# Designing a minibinder for an archaeal ribosomal protein

The target is an archaeal ribosomal protein eL8/eL30/eS12/Gadd45 domain-containing protein.

Target sequence: MSELDEALKEEKLIIGRDRTLKLLKNDKLKKIFIASNCDEDVREEIKKYAKISKVEVIELKIDNIELGAMCKKPFAISVLSY

Starting binder: GLSVPTLIALVRLYAEAGDRRRLRRALRRLYRAAERMPLSPALRQEAYFVIFYYSQKYFPFGDEIFDEDAEDDDD

Predicted starting complex, target first:
Amino acid sequence: MSELDEALKEEKLIIGRDRTLKLLKNDKLKKIFIASNCDEDVREEIKKYAKISKVEVIELKIDNIELGAMCKKPFAISVLSY
Amino acid sequence: GLSVPTLIALVRLYAEAGDRRRLRRALRRLYRAAERMPLSPALRQEAYFVIFYYSQKYFPFGDEIFDEDAEDDDD
Repeated sequence: MSELDEALKEEKLIIGRDRTLKLLKNDKLKKIFIASNCDEDVREEIKKYAKISKVEVIELKIDNIELGAMCKKPFAISVLSY
Repeated sequence: GLSVPTLIALVRLYAEAGDRRRLRRALRRLYRAAERMPLSPALRQEAYFVIFYYSQKYFPFGDEIFDEDAEDDDD
């Protein structure tokens, strides 16, 4: 069972770069997932702050359309966290 | 608040006008309405298609527009 499958069981999934960065800067996150086609600048910004906050970043092999579908959303998701 | 058919029409209008700010706002409002309101299955399906199509077309990295904390910016 993948780390993503475990995360999808959580009720407190955070969707989006901006909300993830906000919570990351306040030390409120456990784990971050990044879609395979996430924009390079977004990926680097997330990894920078996650390293400082010592939050694990998992780079997925699925793209943002598939990640959105796995979260049952009618839009693509590049950054998912909890 | 605006009805789902009205929000769909506004999404199309703002996309044609090139008004990215209002398009983003309309898409967020449409998503919230489609989640909260009792809609026919056909109308909900149409709303989700509009959300997917226009968000991909105009905001391909646009998970920030559907960020659940992002905005009460309704002006």

Every structure and binding outcome here is predicted, and none has been measured.

## Around target Pro74, Ser78 and Arg19

Candidate 1 makes the replacements Y48W/F61H/D63M in the starting binder, the initial working design. Tyr48 rests on target Pro74, Phe61 grazes the target, and Asp63 hydrogen-bonds to the backbone of target Ser78 and Val79. What happens?

Result: Computed binding goes down, with no reliable placement for the binder, so the candidate is dropped. Methionine cannot reproduce aspartate's hydrogen bonds, which may contribute.

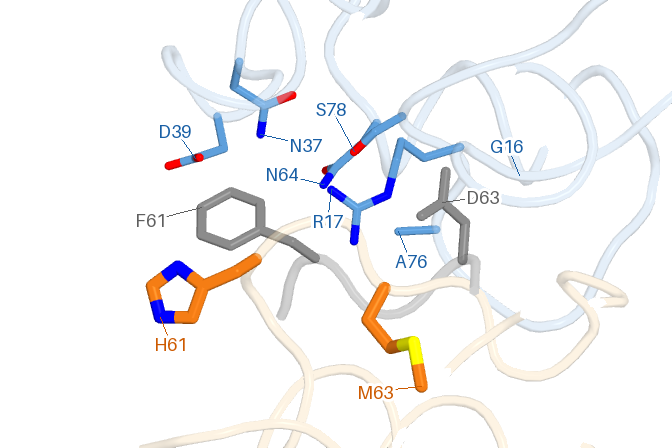
D63M and F61H overlaid on the earlier pose near target Asn64 and Ser78, with old side chains gray, new ones orange and target residues blue. Throughout, dashed lines are the polar contacts of just the one model drawn; the discussion ignores those that don't recur across predictions.

Candidate 2 is Y48V/E64K/E68Y. Tyr48 touches target Pro74, Glu64 skims target Arg17, and Glu68 forms a salt bridge with target Arg19. How does it fare?

Result: The modelled interaction gets weaker, and the pose is uncertain. Losing two acids and adding a lysine may suit this arginine-bearing surface poorly.

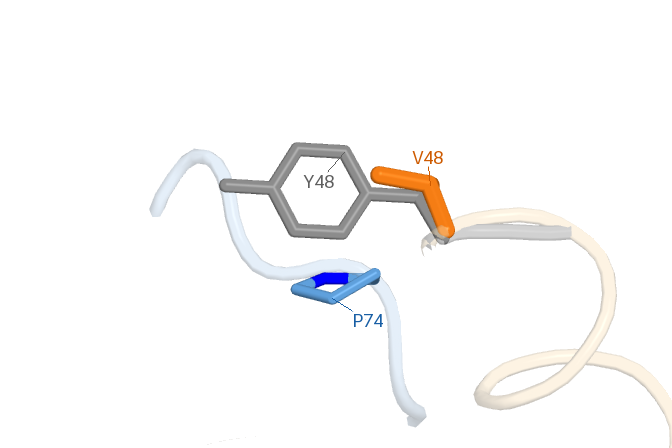
Y48V beside target Pro74, overlaid on the earlier pose.

Candidate 3, D63S/F66Y/D67K, alters Asp63 at the target backbone, Phe66 against target Phe75, and Asp67, which hydrogen-bonds to target Arg19's backbone. What follows?

Result: The modelled interface deteriorates, leaving no dependable contacts to inspect. Lysine could repel Arg19, and serine may be too short for Asp63's bonds.

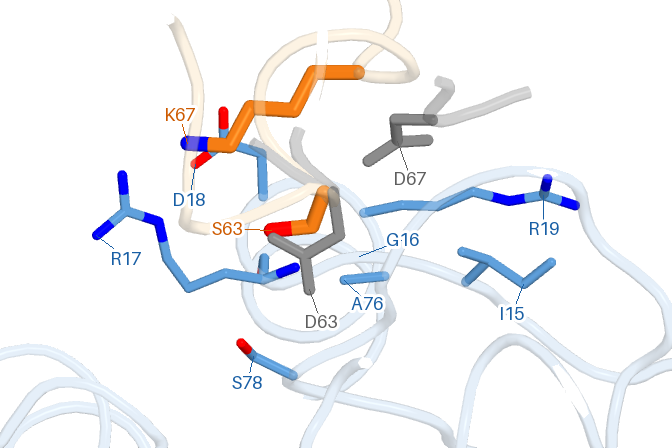
D63S and D67K on the earlier pose, near target Ser78 and Arg19.

Candidate 4 carries Q56E/F61L/D63E. Gln56 lies against target Ile65, Phe61 makes glancing contacts, and Asp63 bonds to the target backbone. Which way does computed binding move?

Result: It goes down, with no trustworthy pose. Glutamate may overreach at position 63, or put an unwelcome charge beside target Ile65 at position 56.

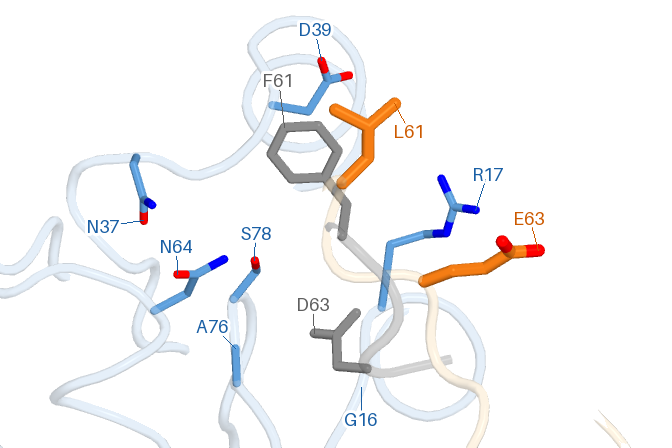
D63E and F61L on the earlier pose, near target Gly16, Asn64 and Ser78.

Candidate 5 is Y31N/Y48D/F66Q. The three original rings cover target Pro74 and Phe75, and Tyr31 also hydrogen-bonds to target Lys73. What is the effect?

Result: The modelled interaction weakens, and its geometry is doubtful. Smaller polar side chains probably cover this nonpolar patch less well.

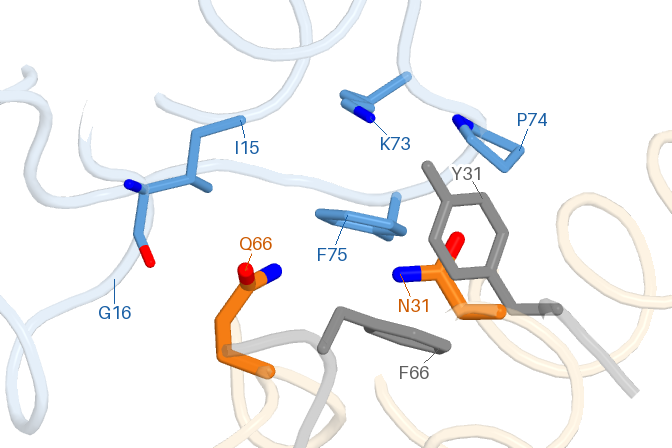
F66Q and Y31N with target Lys73, Pro74 and Phe75.

Candidate 6 introduces F52K/E64L/F66Q. Phe52 meets target Ile65 and Pro74, Glu64 brushes target Arg17, and Phe66 touches target Phe75. How does the interface respond?

Result: The modelled interface deteriorates and has no clear arrangement. Removing two rings from hydrophobic contacts is a plausible cause.

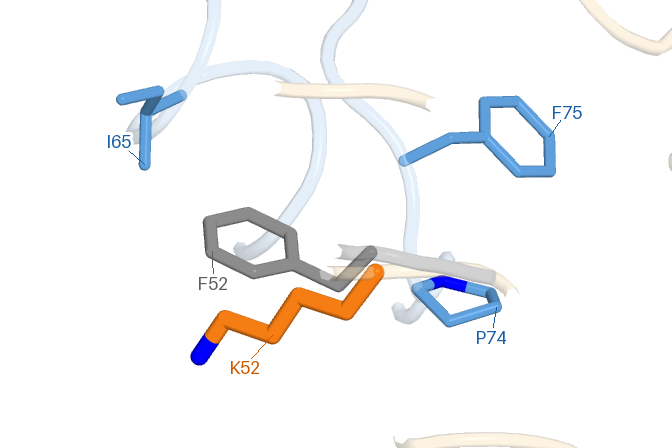
F52K with target Ile65, Pro74 and Phe75.

Candidate 7, Y48W/I51Y/E68D, enlarges Tyr48 and Ile51, both on target Pro74, and shortens Glu68, which pairs with target Arg19. How does it compare?

Result: Computed binding drops, and the start remains the working design. Placement is unreliable, so crowding at Pro74 is only a guess.

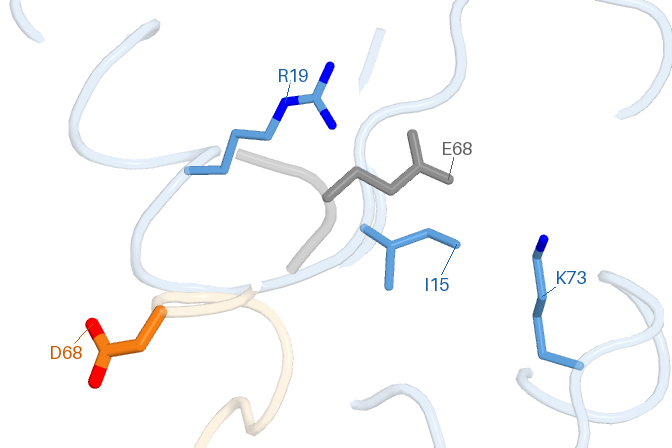
E68D near target Arg19, overlaid on the earlier pose.

Candidate 8 brings Y48R/F61Q/G62P. Tyr48 sits on target Pro74, Phe61 grazes target residues including Asp39 and Asn64, and Gly62 has no lasting contact. What happens?

Result: The modelled interaction gets much stronger, and this becomes the working design. Arg48 keeps the Pro74 contact and hydrogen-bonds to target Lys72's backbone, while Gln61 and Pro62 touch the target only lightly. Binder Asp63 gains contacts with target Phe75 and Ile77 and a backbone bond to target Ala76, although binder Pro60 loses its bond to Asn64. Proline may steady the start of the binder's fourth helix, but no replacement can be credited alone.

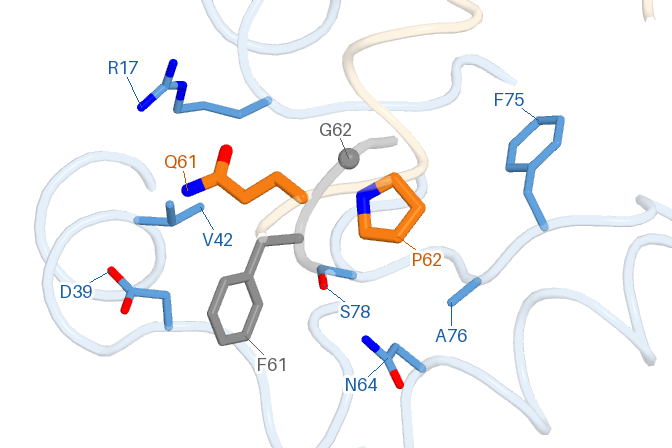
F61Q and G62P with target Arg17, Asp39, Phe75 and Ala76.

## Target Gly16 to Arg19 and the Pro74–Phe75 loop

Candidate 9 applies I51F/D67T/E68K to this working design. Ile51 contacts target Pro74, while Asp67 and Glu68 engage target Arg19. What is the outcome?

Result: Computed binding falls sharply, with no credible pose. Reversing the charge near Arg19 may hurt, as may extra bulk at Pro74.

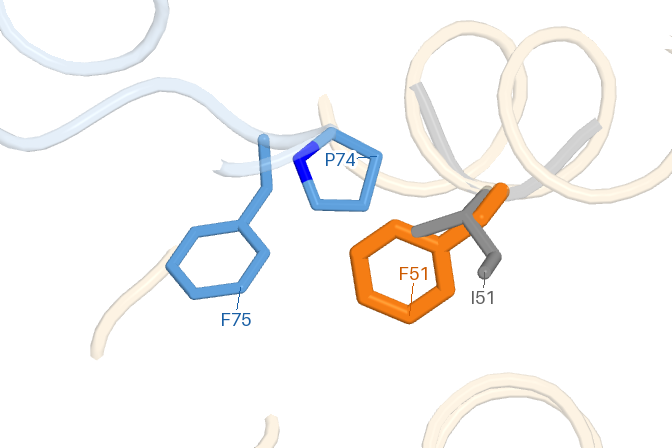
I51F on the earlier pose, beside target Pro74 and Phe75.

Candidate 10 is P62W/E64D/D67W. Pro62 skims target Phe75 and Ala76, Glu64 now hydrogen-bonds to the backbone of target Arg17 and Asp18, and Asp67 touches target Arg19. How does it fare?

Result: The modelled interface deteriorates greatly. Trp62 finds no consistent partner, Asp64 keeps the Asp18 bond but loses Arg17, and Trp67 still meets Arg19. Binder Asp63 loses its contacts with target Gly16, Phe75 and Ala76, suggesting that the fourth helix shifts.

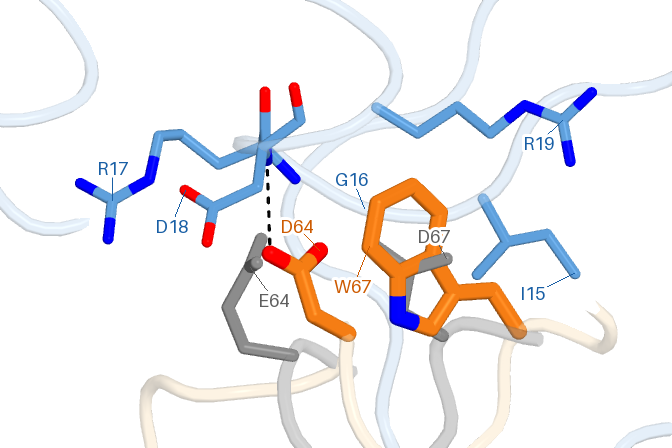
E64D and D67W with target Arg17, Asp18 and Arg19.

Candidate 11 carries Y31S/F52Y/F66S. Together the original rings cover target Ile65, Pro74 and Phe75. What follows?

Result: The modelled interaction becomes far weaker, and the binder's position is unclear. The two serines probably leave Phe75 poorly covered.

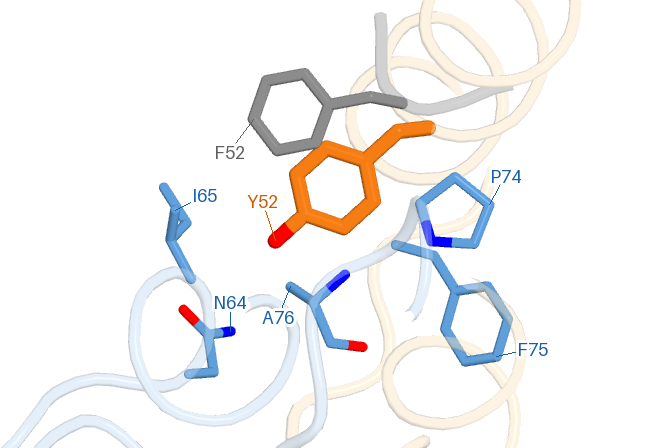
F52Y on the earlier pose, near target Ile65 and Pro74.

Candidate 12 makes R48A/I51E/D69Q. Arg48 bonds to target Lys72 and joins Ile51 on target Pro74, while Asp69 forms a salt bridge with target Arg19. What is the effect?

Result: Computed binding goes down steeply, without a dependable pose. Alanine cannot supply arginine's hydrogen bond, and glutamate likely suits the nonpolar proline ring poorly.

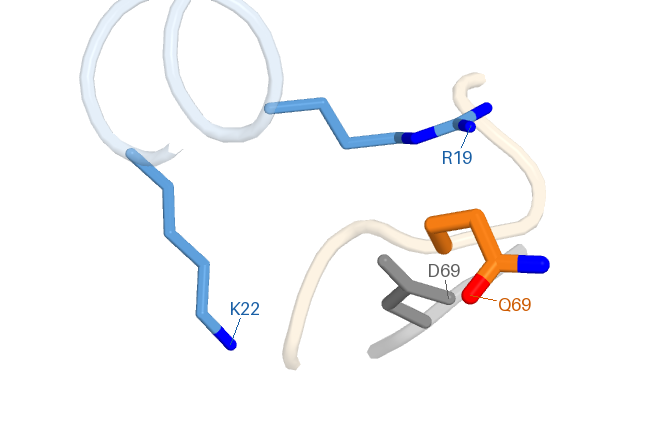
D69Q with target Arg19 and Lys22.

Candidate 13 is F52W/Q56M/E68L. Phe52 lies against target Ile65 and Pro74, Gln56 now only brushes Ile65 and target Ala76, and Glu68 pairs with target Arg19. How does it compare?

Result: The modelled interface deteriorates badly. Trp52 adds a contact with target Phe75, Met56 rests on Ile65, and Leu68 meets target Ile15 instead of Arg19. The lost salt bridge or tryptophan's bulk might matter, but the contacts do not clearly explain so large a decline.

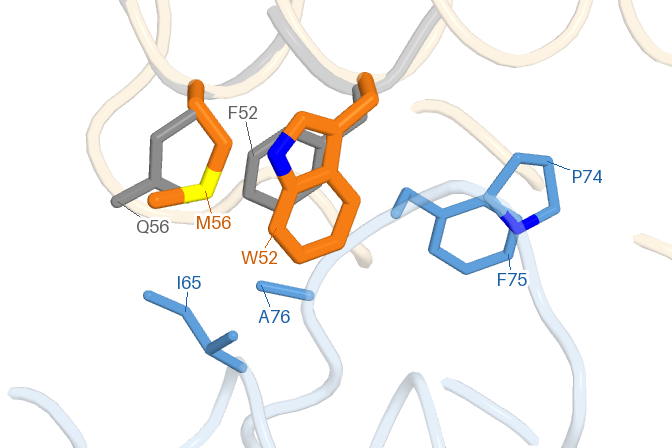
F52W and Q56M with target Ile65, Pro74 and Phe75.

## The binder's fourth helix and its neighbours

Candidate 14, E64H/F66H/E68S, changes Glu64 at the backbone of target Arg17 and Asp18, Phe66 on target Phe75, and Glu68 at target Arg19. What happens?

Result: A much weaker modelled interaction follows, with uncertain geometry. Histidine may substitute poorly for both a backbone-binding acid and a hydrophobic ring.

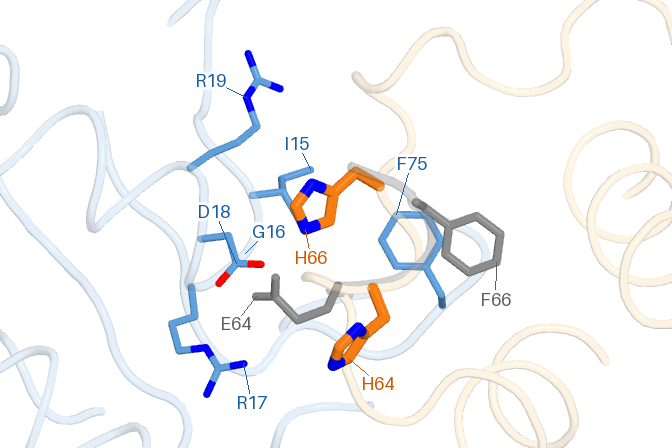
E64H and F66H with target Arg17, Asp18 and Phe75.

Candidate 15 introduces Q56P/E64D/D67A. Gln56 grazes target Ile65 and Ala76, Glu64 bonds to target Arg17 and Asp18, and Asp67 contacts target Arg19. Which way does computed binding move?

Result: It goes far down. Asp64 keeps the backbone bonds and adds a salt bridge to Arg17, but Pro56 has no regular contact and Ala67 only skims target Ile15. Binder Phe52 loses its packing against target Pro74, and binder Asp63 its bond to Ala76. Proline may distort the binder's third helix.

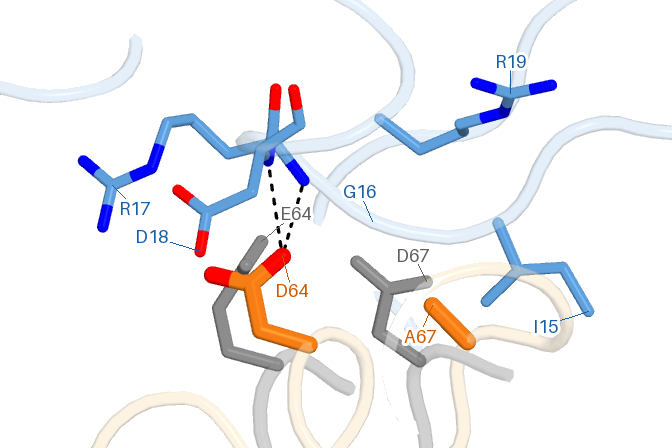
E64D and D67A with target Ile15, Arg17, Asp18 and Arg19.

Candidate 16 is D63A/E64D/E68P. Asp63 bonds to the backbone of target Ala76, Ser78 and Val79, Glu64 to that of target Arg17 and Asp18, and Glu68 pairs with target Arg19. What is the outcome?

Result: The modelled interface improves, making this the working design. Ala63 gives up the hydrogen bonds but stays against target Phe75 and Ile77. Asp64 retains the backbone bonds and gains a salt bridge with Arg17, which binder Gln61 now also presses against. Pro68 rests on Arg19, though binder positions 68 and 69 lose their salt bridges. Alanine may avoid the cost of burying a charge, but its effect is not isolated.

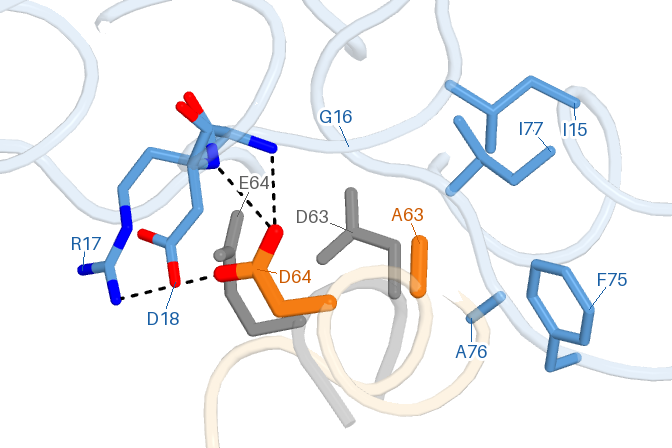
D63A and E64D with target Arg17, Asp18, Phe75 and Ile77.

Candidate 17 carries I51A/Q56S/A63V. Ile51 touches target Pro74 and Phe75, Gln56 skims target Ile65, and Ala63 meets target Phe75 and Ile77. How does it fare?

Result: Computed binding drops heavily, and no reliable pose emerges. Alanine may leave a gap at position 51, while branched valine may crowd position 63.

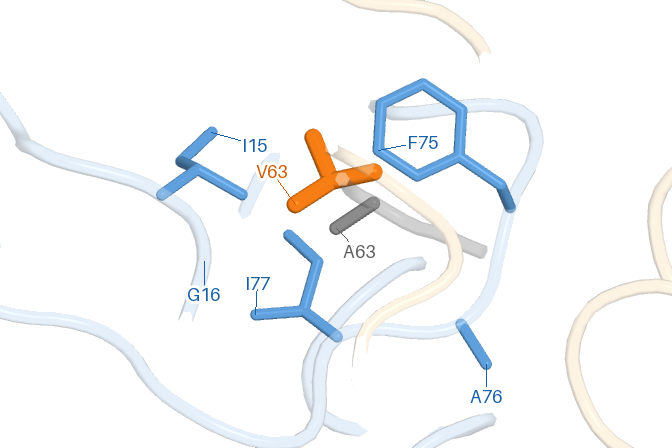
A63V with target Gly16, Phe75 and Ile77.

Candidate 18 makes A63Q/D64H/F66I. Ala63 and Phe66 both contact target Phe75, and Asp64 engages target Arg17 and Asp18. What follows?

Result: The modelled interaction gets far weaker, with placement in doubt. Losing the acid at Arg17 is one plausible cause, and a poorer fit around Phe75 is another.

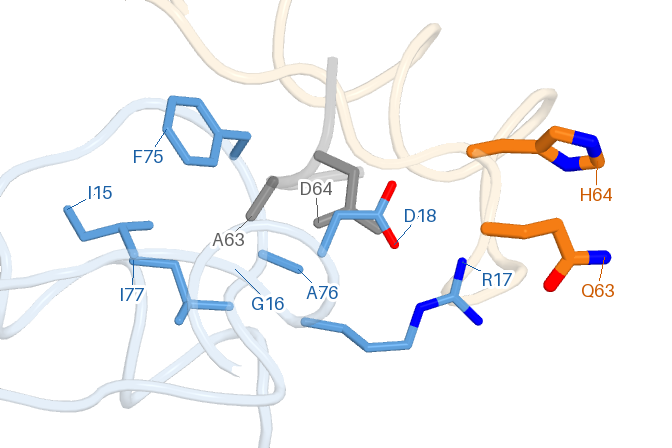
D64H and A63Q on the earlier pose, near target Arg17, Asp18 and Phe75.

## The whole interface

Candidate 16 is the best design overall. It carries Y48R/F61Q/G62P together with D63A/E64D/E68P, and its predicted binding is far stronger than the start's, with a confidently modelled interface.

Final binder: GLSVPTLIALVRLYAEAGDRRRLRRALRRLYRAAERMPLSPALRQEARFVIFYYSQKYFPQPADIFDPDAEDDDD

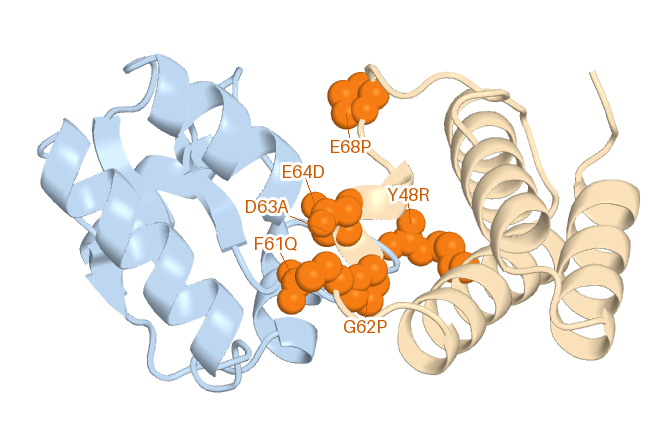
The final complex, with the target pale blue, the binder pale orange and side chains that differ from the start as orange spheres.

Because replacements came in groups, preferences at single positions are inferences. The predictions favor nonpolar cover for target Ile65, Pro74 and Phe75, supplied by binder Tyr31, Ile51, Phe52 and Phe66, with Arg48 alongside. In the fourth helix, they favor proline at 62, a small side chain at 63 against target Phe75 and Ile77, and an acid at 64 for the backbone of target Arg17 and Asp18. Binder Gln61 adds contact with Arg17. Target Arg19 is served by an acid at binder position 67 and proline at 68, so a salt bridge from 68 appears dispensable.

The predictions disfavor combinations that put small or polar residues at binder positions 31, 51, 52 or 66, lysine near the target's arginines, longer or branched side chains at 63, or proline in the third helix.